Mutating a nanobody against a DUF6794 domain

A phenylalanine on a loop between helical segments marks this binding site, with a stretch of leucines and a tryptophan beside it and charged side chains around the edges. The target is a DUF6794 domain-containing protein from unclassified Xanthomonadaceae, possibly just one domain of it, and the binder is a nanobody. All structures and outcomes here come from computation, not from experiment.

Target sequence: MTWPRNVDKAVKRLLETLSAEEQEKIRVIPEDDLAGLHFGLGLWIRNEFGLWRGNRALSDSMCKEIYCHPDDLSGRIIRATWYQLQQQPATPEVP

Starting nanobody: EVQLVESGGGLVRAGGSLRLSCAASLRTFSSKIKLLGWFRQDPGKEREFVAAILRRGDGTSYPDSVKGRFTISKDNARNAVYLQMNNLKPEDTAVYYCAVSKSFNILNLPENYWGQGTQVTVSS

Folding the sequences together gives this model.
């Protein structure tokens, strides 16, 4: 499997990986609380999208600085994914 | 169902080390687990995140309070999770819990599966 090469493809890949239930749990998180995903979803992203293993295409697509840490890059992917999920209608799911 | 049993707690002087173990039942590790981790809890407070490791792959994450001192590891063949705790401080005193999550949000505490906990006490 090839790594996503830009943030739009990373978000698409992540949404294809997450179940509808997992997507809804992310959708309902307040934006200021997204940092809580760093230790789980962020960990998965950093490892599966090659952010430690030289996926420079993805890193460069998100990073204007000389260097951006993978912790920050995974956070940017999470936030981009969260924004895309806000464009979906809210679904009343499990009480 | 998920069944988890922690061991390895005890009394240790500040600056010392302990290694916690968490044994999981074979049915626990069957298919859909995403994350394994450790939490700790003082009486009357909420459980505090300590460490997480991917069920598949080698990735680990830690809060700043323990980064560099604690190391989570796993042994898939033994269905075990470990926490190596070095340079222990009195503020590390707590009951330590093994946690297993079917989701990528290990901080969603009610959805985690938990062991019964093991006491760690760090004295001056």
């Amino acid at each position: 499997m090839t790594w996503p090469r830009n943030v739009d493809k990373a978000v698409k890949r992540l949404l294809e990986t997450l179940s509808a239930e997992e997507q809804e749990k992310i959708r309902v998180i307040p934006e200021d609380d997204l940092a809580g995903l760093h230790f789980g979803l962020g960990l998965w992203i950093r490892n599966e999208f090659g952010l430690w293993r030289g996926n420079r295409a993805l890193s460069d697509s998100m990073c204007k600085e000389i260097y951006c840490h993978p912790d920050d890059l995974s956070g940017r992917i999470i936030r981009a994914t969260w924004y895309q999920l806000q464009q979906q209608p809210a679904t009343p799911e499990v009480p | 169902e998920v069944q988890l049993v922690e061991s390895g707690g005890g009394l240790v002087r500040a600056g010392g080390s302990l290694r916690l173990s968490c044994a999981a039942s074979l049915r626990t590790f069957s298919s859909k687990i995403k994350l394994l981790g450790w939490f700790r809890q003082d009486p009357g407070k909420e459980r505090e995140f300590v460490a997480a490791i991917l069920r598949r792959g080698d990735g680990t994450s830690y809060p700043d309070s323990v980064k560099g001192r604690f190391t989570i590891s796993k042994d898939n063949a033994r269905n075990a999770v470990y926490l190596q705790m070095n340079n222990l401080k009195p503020e590390d005193t707590a009951v330590y819990y093994c946690a297993v999550s079917k989701s990528f949000n290990i901080l969603n505490l009610p959805e985690n599966y938990w062991g019964q906990g093991t006491q760690v006490t760090v004295s001056s």

Residues are numbered sequentially along each chain, not by an antibody scheme. In the starting model, the nanobody's framework Phe49 and CDR2 Ser61 meet target Phe39, CDR1 Leu35 lies against target Gly40, and CDR2 Leu54 covers target Leu43, Trp44 and Asn47. CDR3 reaches target Leu18, Lys25, Gly36, Leu37, Leu41 and Trp44. Mutations are always in the nanobody, and each mutant is compared with the baseline, the best design up to that point.

The first mutant combines Arg55→Trp in CDR2 with Asn108→Asp in CDR3. Neither original residue has a steady contact with the target. The pair is predicted to be beneficial and becomes the baseline. Trp55 also makes no lasting contact, but Asp108 forms a salt bridge with target Lys25. That charge pairing is the likelier source of the gain, though this mutant alone cannot separate the two mutations.

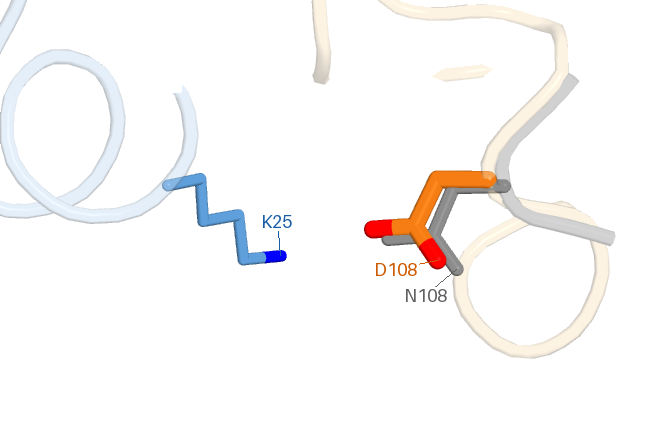
Asn108→Asp beside target Lys25, with the old side chain in gray, the new one in orange and target residues in blue. Each close-up shows one of several predicted models, with close polar atoms joined by dashes; the description keeps to bonds found in a majority of the models.

Ala52→Val in CDR2 comes together with Phe104→Asn in CDR3. Ala52 only grazes target Phe39 and Leu43, while Phe104 rests against target Leu18, Leu41 and Trp44 and makes a backbone-to-backbone hydrogen bond with Leu41. Predicted affinity falls sharply, and the complex has no reliable modelled arrangement. A small polar amide is probably a poor substitute for a ring on so hydrophobic a surface, and valine may also crowd its neighbors.

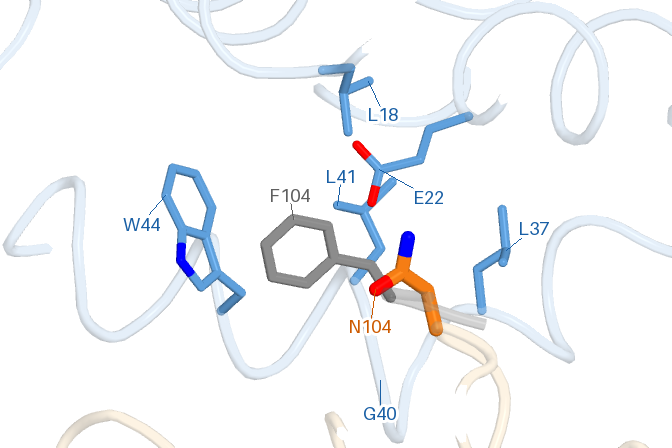
Phe104→Asn among target Leu18, Glu22, Leu37, Gly40, Leu41 and Trp44.

Ser103→Thr adds a methyl group to a CDR3 residue that brushes target Glu22. The mutation is predicted to be neutral and is not kept. Thr103 sits more closely against Glu22, but neighboring Phe104 loses touch with target Leu18, so one contact may simply be traded for another.

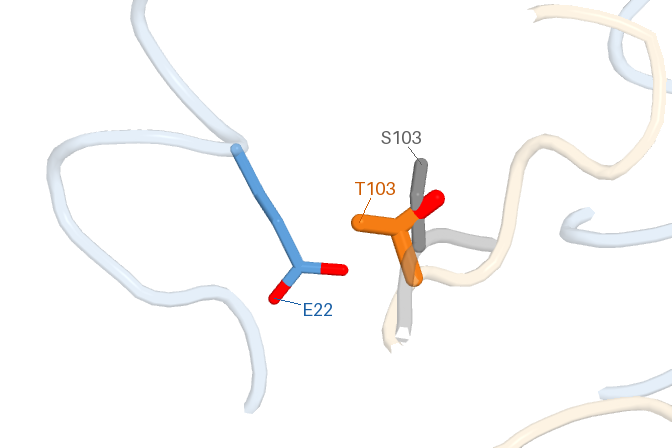
Ser103→Thr next to target Glu22.

Asp108→Asn removes the charge that pairs with target Lys25, while leaving Trp55 in place. This mutant is predicted to bind more weakly, so Asp108 stays. Asn108 has no persistent target contact. Because the two side chains are nearly the same shape, the comparison suggests that the negative charge itself helps.

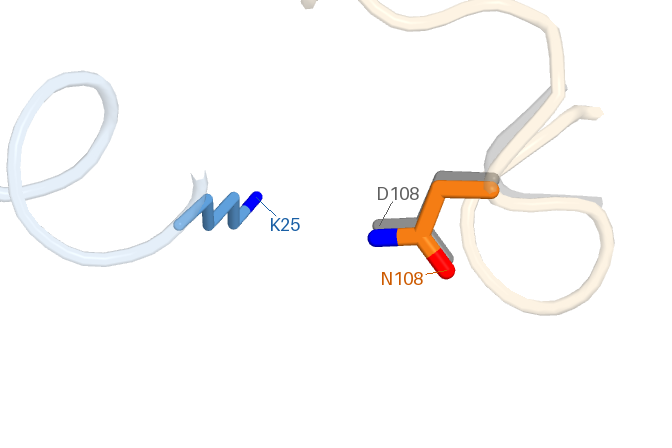
Asp108→Asn near target Lys25.

Leu54→Trp and Gly57→Tyr put two large rings into CDR2. Leu54 lies across target Leu43, Trp44 and Asn47, and Gly57 just reaches Asn47. The combination is computed to be strongly unfavorable, with no dependable binding geometry. The loop may lack room for this much bulk against the helix, although either mutation could be responsible.

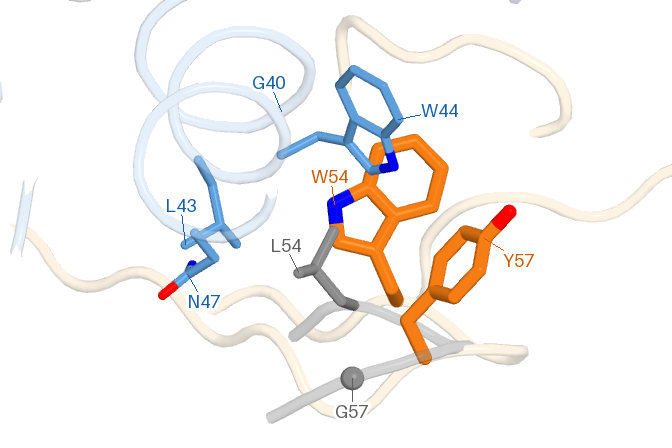
Leu54→Trp and Gly57→Tyr with target Gly40, Leu43, Trp44 and Asn47.

Glu111→Trp replaces a CDR3 residue that both leans on target Lys25 and forms a salt bridge with it. The mutation is predicted to diminish binding greatly, and the nanobody no longer has a well-defined placement. Tryptophan can lie against a lysine but cannot balance its charge, so the lost salt bridge and the added bulk are both plausible causes.

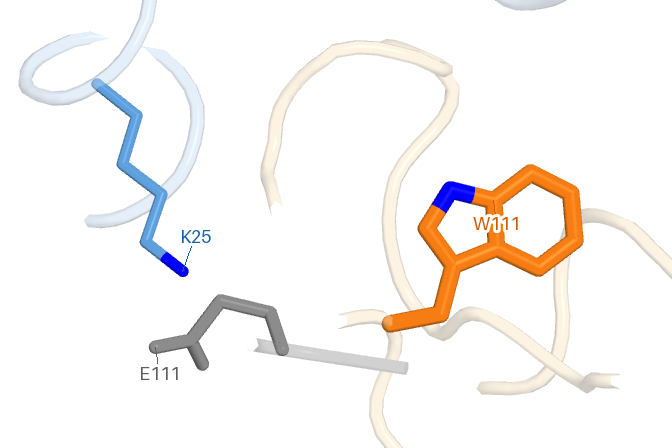
Glu111→Trp near target Lys25, with the mutant laid onto the baseline's pose.

Ser61→Tyr alters a CDR2 residue that hydrogen-bonds to the backbone of target Phe39 and touches Phe39 and Leu43. It is predicted to be highly deleterious, leaving no trustworthy model of the complex. Serine fits close against the target here, and a tyrosine ring is probably too large for the space.

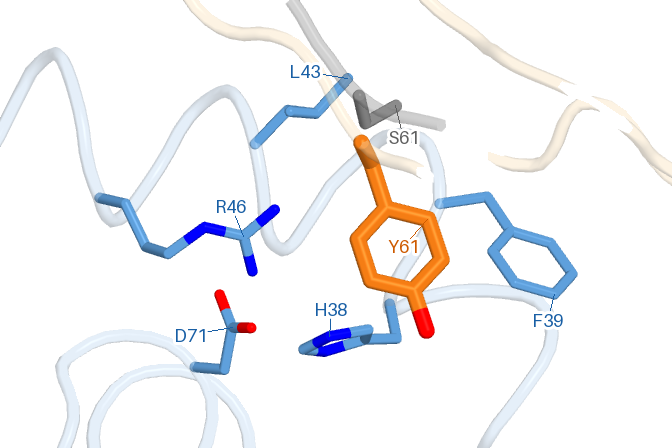
Ser61→Tyr among target His38, Phe39, Leu43, Arg46 and Asp71.

Ala52→Ser adds a hydroxyl to the small side chain that skims target Phe39 and Leu43. Predicted affinity rises, and this mutant becomes the baseline. Ser52 hydrogen-bonds to the Phe39 backbone, while Ser61 gives up its own bond there. Elsewhere, CDR1 Lys34 gains a salt bridge with target Glu22, and Asp108 loses its bridge with Lys25. Position 52 may be the better place from which to reach that backbone, but with several contacts shifting the cause is uncertain.

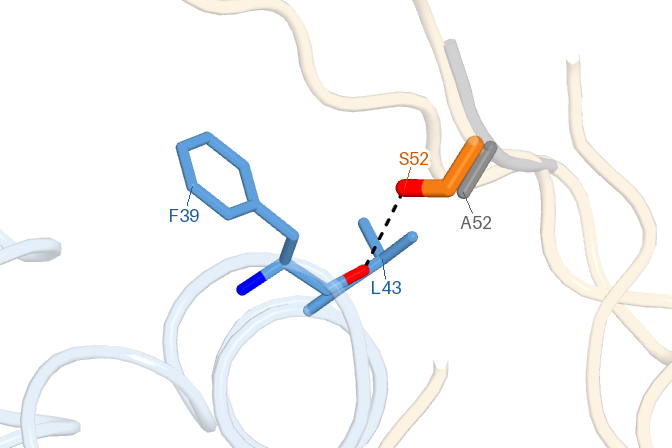
Ala52→Ser beside target Phe39 and Leu43.

Ser61→Asp places a charge where the serine now only rests against target Phe39. The mutation is predicted to boost binding and is carried forward. Asp61 touches Phe39 and Leu43, hydrogen-bonds to target His38 and forms a salt bridge with target Arg46. It also lies near the like charge of target Asp71, but the new attractions apparently outweigh that repulsion.

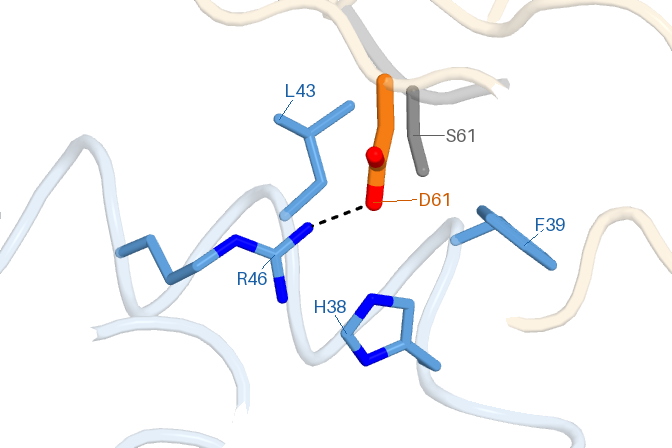
Ser61→Asp with target His38, Phe39, Leu43 and Arg46.

Asn105→Tyr enlarges a CDR3 residue that sits against target Leu37. The mutant is predicted to bind more weakly and is set aside. Tyr105 keeps the Leu37 contact and adds one with target Gly36, so the contacts do not explain the loss. Covering more of the target does not always improve a design.

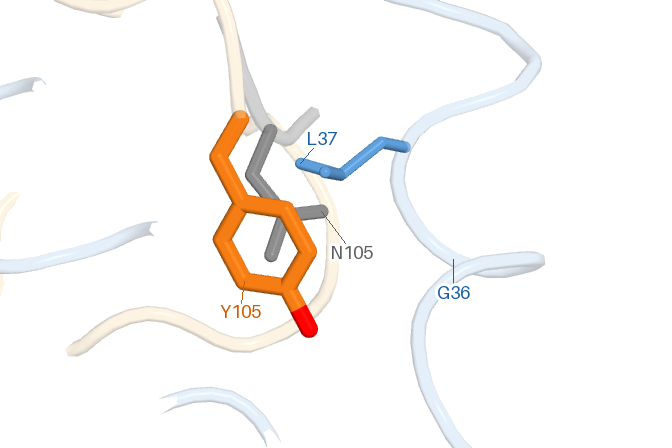
Asn105→Tyr next to target Gly36 and Leu37.

Asp61→Tyr is paired with Leu107→Gly in CDR3. Asp61 engages target His38, Phe39, Leu43 and Arg46, and Leu107 lies over target Gly36. Predicted affinity falls steeply, and no convincing bound arrangement emerges. Tyr61 already fares badly alone, and here it also removes the Arg46 salt bridge. That may be explanation enough, leaving the cost of Gly107 unknown.

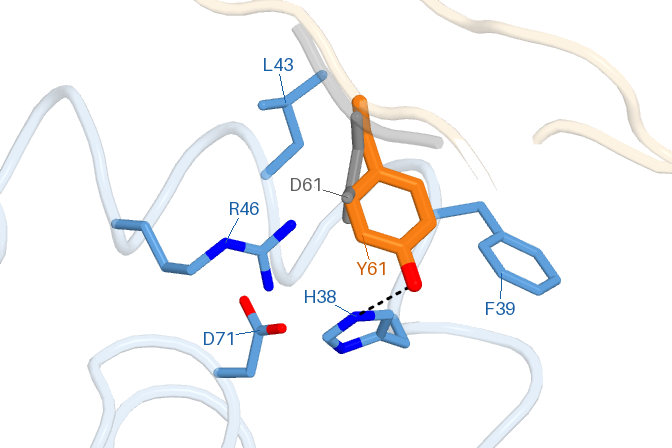
Asp61→Tyr among target His38, Phe39, Leu43, Arg46 and Asp71.

Phe104→Leu and Asn105→His change adjacent CDR3 residues. In the current baseline, Phe104 touches target Leu18, Glu22, Leu41 and Trp44, and Asn105 touches Leu37. The pair is predicted to be strongly deleterious. Leu104 retains Leu41, Trp44 and the backbone bond to Leu41, and makes a hydrogen bond involving backbone with Glu22, but it no longer reaches Leu18. His105 spreads across target Glu22, Lys25 and Leu37. Leucine may fill the hydrophobic surface less well than a flat ring, though histidine could share the blame.

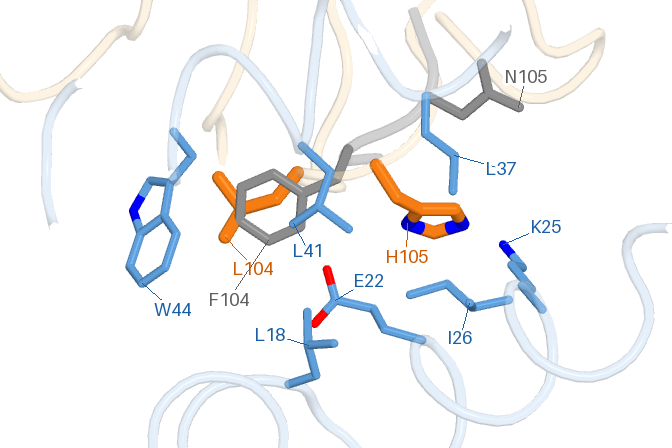
Phe104→Leu and Asn105→His with target Leu18, Glu22, Lys25, Leu37, Leu41 and Trp44.

Gly59→Ala and Asp61→Ser both lie in CDR2. Gly59 lightly contacts target Leu43 and Asn47, while Asp61 bonds with target His38 and Arg46. Together they are computed to be unfavorable, and the baseline stands. Ala59 settles against Leu43 and Asn47, but Ser61 keeps only the contacts with Phe39 and Leu43. Losing the polar interactions is the likely cost, in line with the earlier comparison of serine and aspartate.

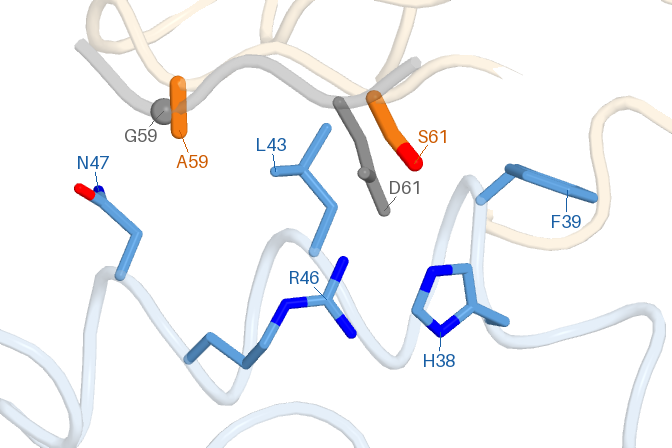
Asp61→Ser and Gly59→Ala with target His38, Phe39, Leu43, Arg46 and Asn47.

Gly59→Val introduces a branched side chain at that same light contact with target Leu43 and Asn47. It is predicted to diminish binding severely. Val59 does lie against both residues, so the contacts alone give no reason. Valine may be too bulky for the gap, or may strain a backbone shape that glycine adopts easily.

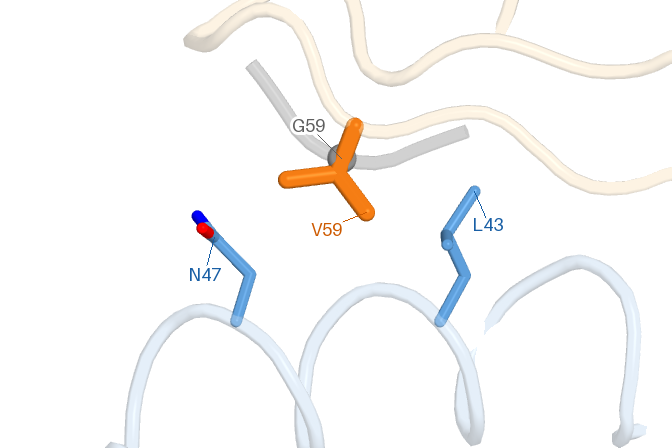
Gly59→Val beside target Leu43 and Asn47.

Gly57→Ser and Gly59→Ala give small side chains to two CDR2 glycines, both at the fringe of target Asn47, with Gly59 also near Leu43. This mutant is predicted to bind more tightly and takes over as the baseline. Ser57 hydrogen-bonds to Asn47, and Ala59 nestles against Leu43 and Asn47. These modest additions plausibly improve the fit without crowding and may stiffen the loop, although neither is tested alone.

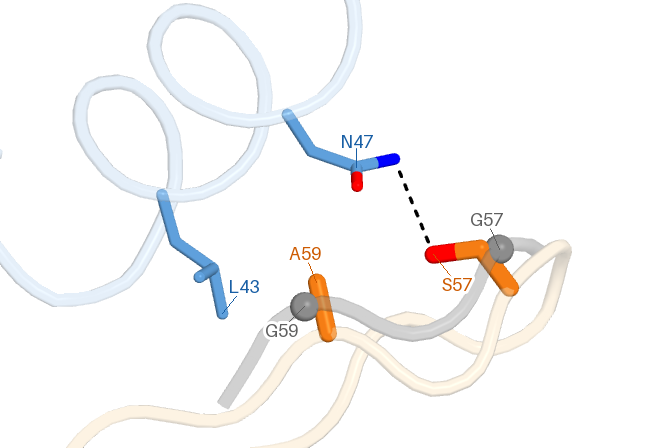
Gly57→Ser and Gly59→Ala against target Leu43 and Asn47.

Ser52→Thr and Asp61→Gln enlarge the residues that bond to the target's Phe39 backbone and to its His38 and Arg46, respectively. The result is computed to be very unfavorable. Thr52 keeps the backbone bond and presses against Phe39, while Gln61 hydrogen-bonds to His38 and Arg46 but cannot form a salt bridge. The missing charge, the extra volume around Phe39, or both may account for the drop.

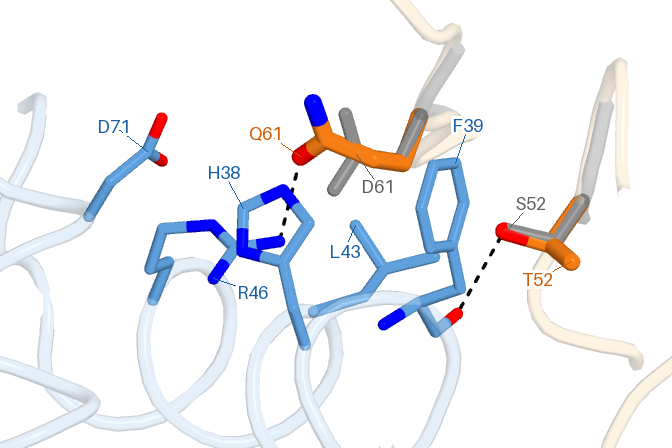
Asp61→Gln and Ser52→Thr with target His38, Phe39, Leu43, Arg46 and Asp71.

Ala59→Thr accompanies Phe104→Arg. Ala59 contacts target Leu43 and Asn47, and Phe104 covers target Leu18, Leu41 and Trp44. Predicted affinity falls a long way, and the model gives no credible placement. Each mutation is suspect, since threonine is branched like the valine tried at 59, and arginine brings a charge onto a hydrophobic surface.

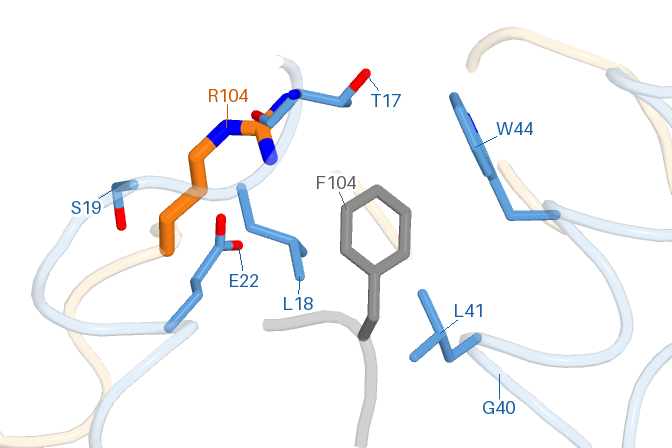
Phe104→Arg near target Leu18, Glu22, Leu41 and Trp44, with the mutant laid onto the baseline's pose.

Phe104→Trp and Pro110→Glu are both in CDR3. Phe104 lies on target Leu18, Leu41 and Trp44, whereas Pro110 has no regular target contact. The pair is predicted to be beneficial and is adopted as the baseline. Trp104 keeps Leu41, Trp44 and the backbone bond, and touches target Glu22 in place of Leu18. The salt bridge from nanobody Lys34 to Glu22, which comes and goes between models, reappears. The broader ring may fit this surface better, but Glu110, though it makes no steady contact, could help through loop shape or overall charge.

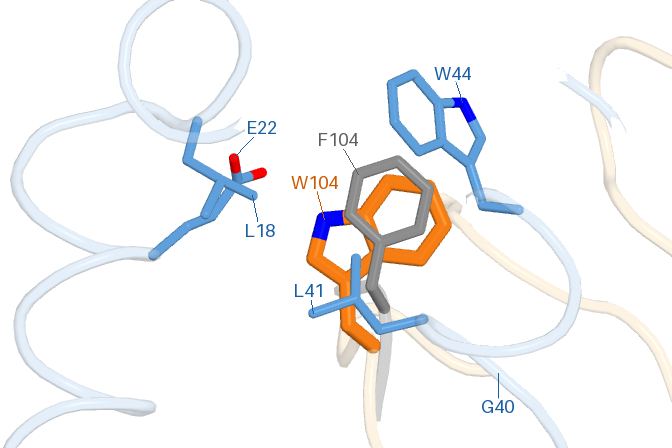
Phe104→Trp among target Leu18, Glu22, Gly40, Leu41 and Trp44.

Asp61→Trp is combined with Trp104→His. Asp61 now touches target Phe39 and Leu43 and pairs with Arg46, while Trp104 covers target Glu22, Leu41 and Trp44. The mutant is predicted to be severely deleterious, with no reliable bound geometry, and is discarded. A large ring probably crowds position 61, as tyrosine seems to, and histidine offers a smaller, more polar face at 104.

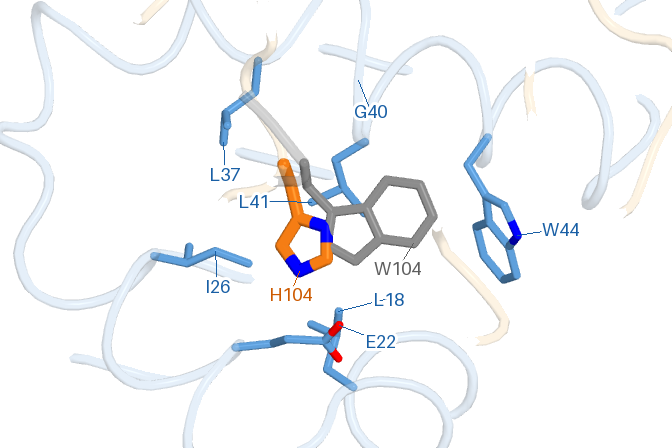
Trp104→His near target Leu18, Glu22, Leu37, Leu41 and Trp44.

The best design overall is therefore the baseline that gained Trp104 and Glu110. It carries Ala52→Ser, Arg55→Trp, Gly57→Ser, Gly59→Ala, Ser61→Asp, Phe104→Trp, Asn108→Asp and Pro110→Glu. It is predicted to bind far more tightly than the starting nanobody, and its interface is modelled with confidence.

Final nanobody: EVQLVESGGGLVRAGGSLRLSCAASLRTFSSKIKLLGWFRQDPGKEREFVASILWRSDATDYPDSVKGRFTISKDNARNAVYLQMNNLKPEDTAVYYCAVSKSWNILDLEENYWGQGTQVTVSS

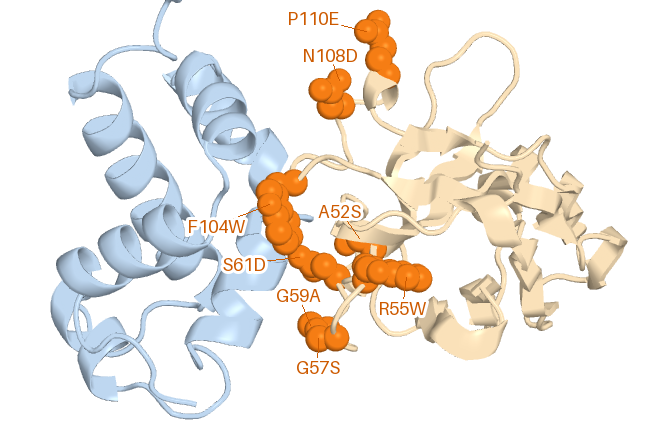
The whole final complex, with the target in pale blue, the nanobody in pale orange and the side chains that differ from the start as orange spheres.

Against this target, the predictions favor a large aromatic residue, tryptophan or phenylalanine, at nanobody position 104, lying on target Leu41 and Trp44 and bonded to the Leu41 backbone. Leu35, Phe49 and Leu54 supply further hydrophobic contact along the target from Phe39 to Trp44. Around them, CDR2 does best with small side chains: serine at 52 for the target's Phe39 backbone, serine at 57 for its Asn47, and alanine at 59 against its Leu43.

At the edges, the predictions favor complementary charges, with nanobody Asp61 facing target Arg46, Glu111 facing target Lys25 and Lys34 facing target Glu22. Aspartate is also preferred to asparagine at 108, although its salt bridge is absent from the final model. Trp55 and Glu110 have no demonstrated role of their own.

The predictions disfavor tyrosine at 61 or 105, valine at 59 and tryptophan in place of Glu111. Large rings at 54 and 57, branched residues at 52, and smaller or charged residues at 104 also appear best avoided, though that evidence comes only from paired mutations.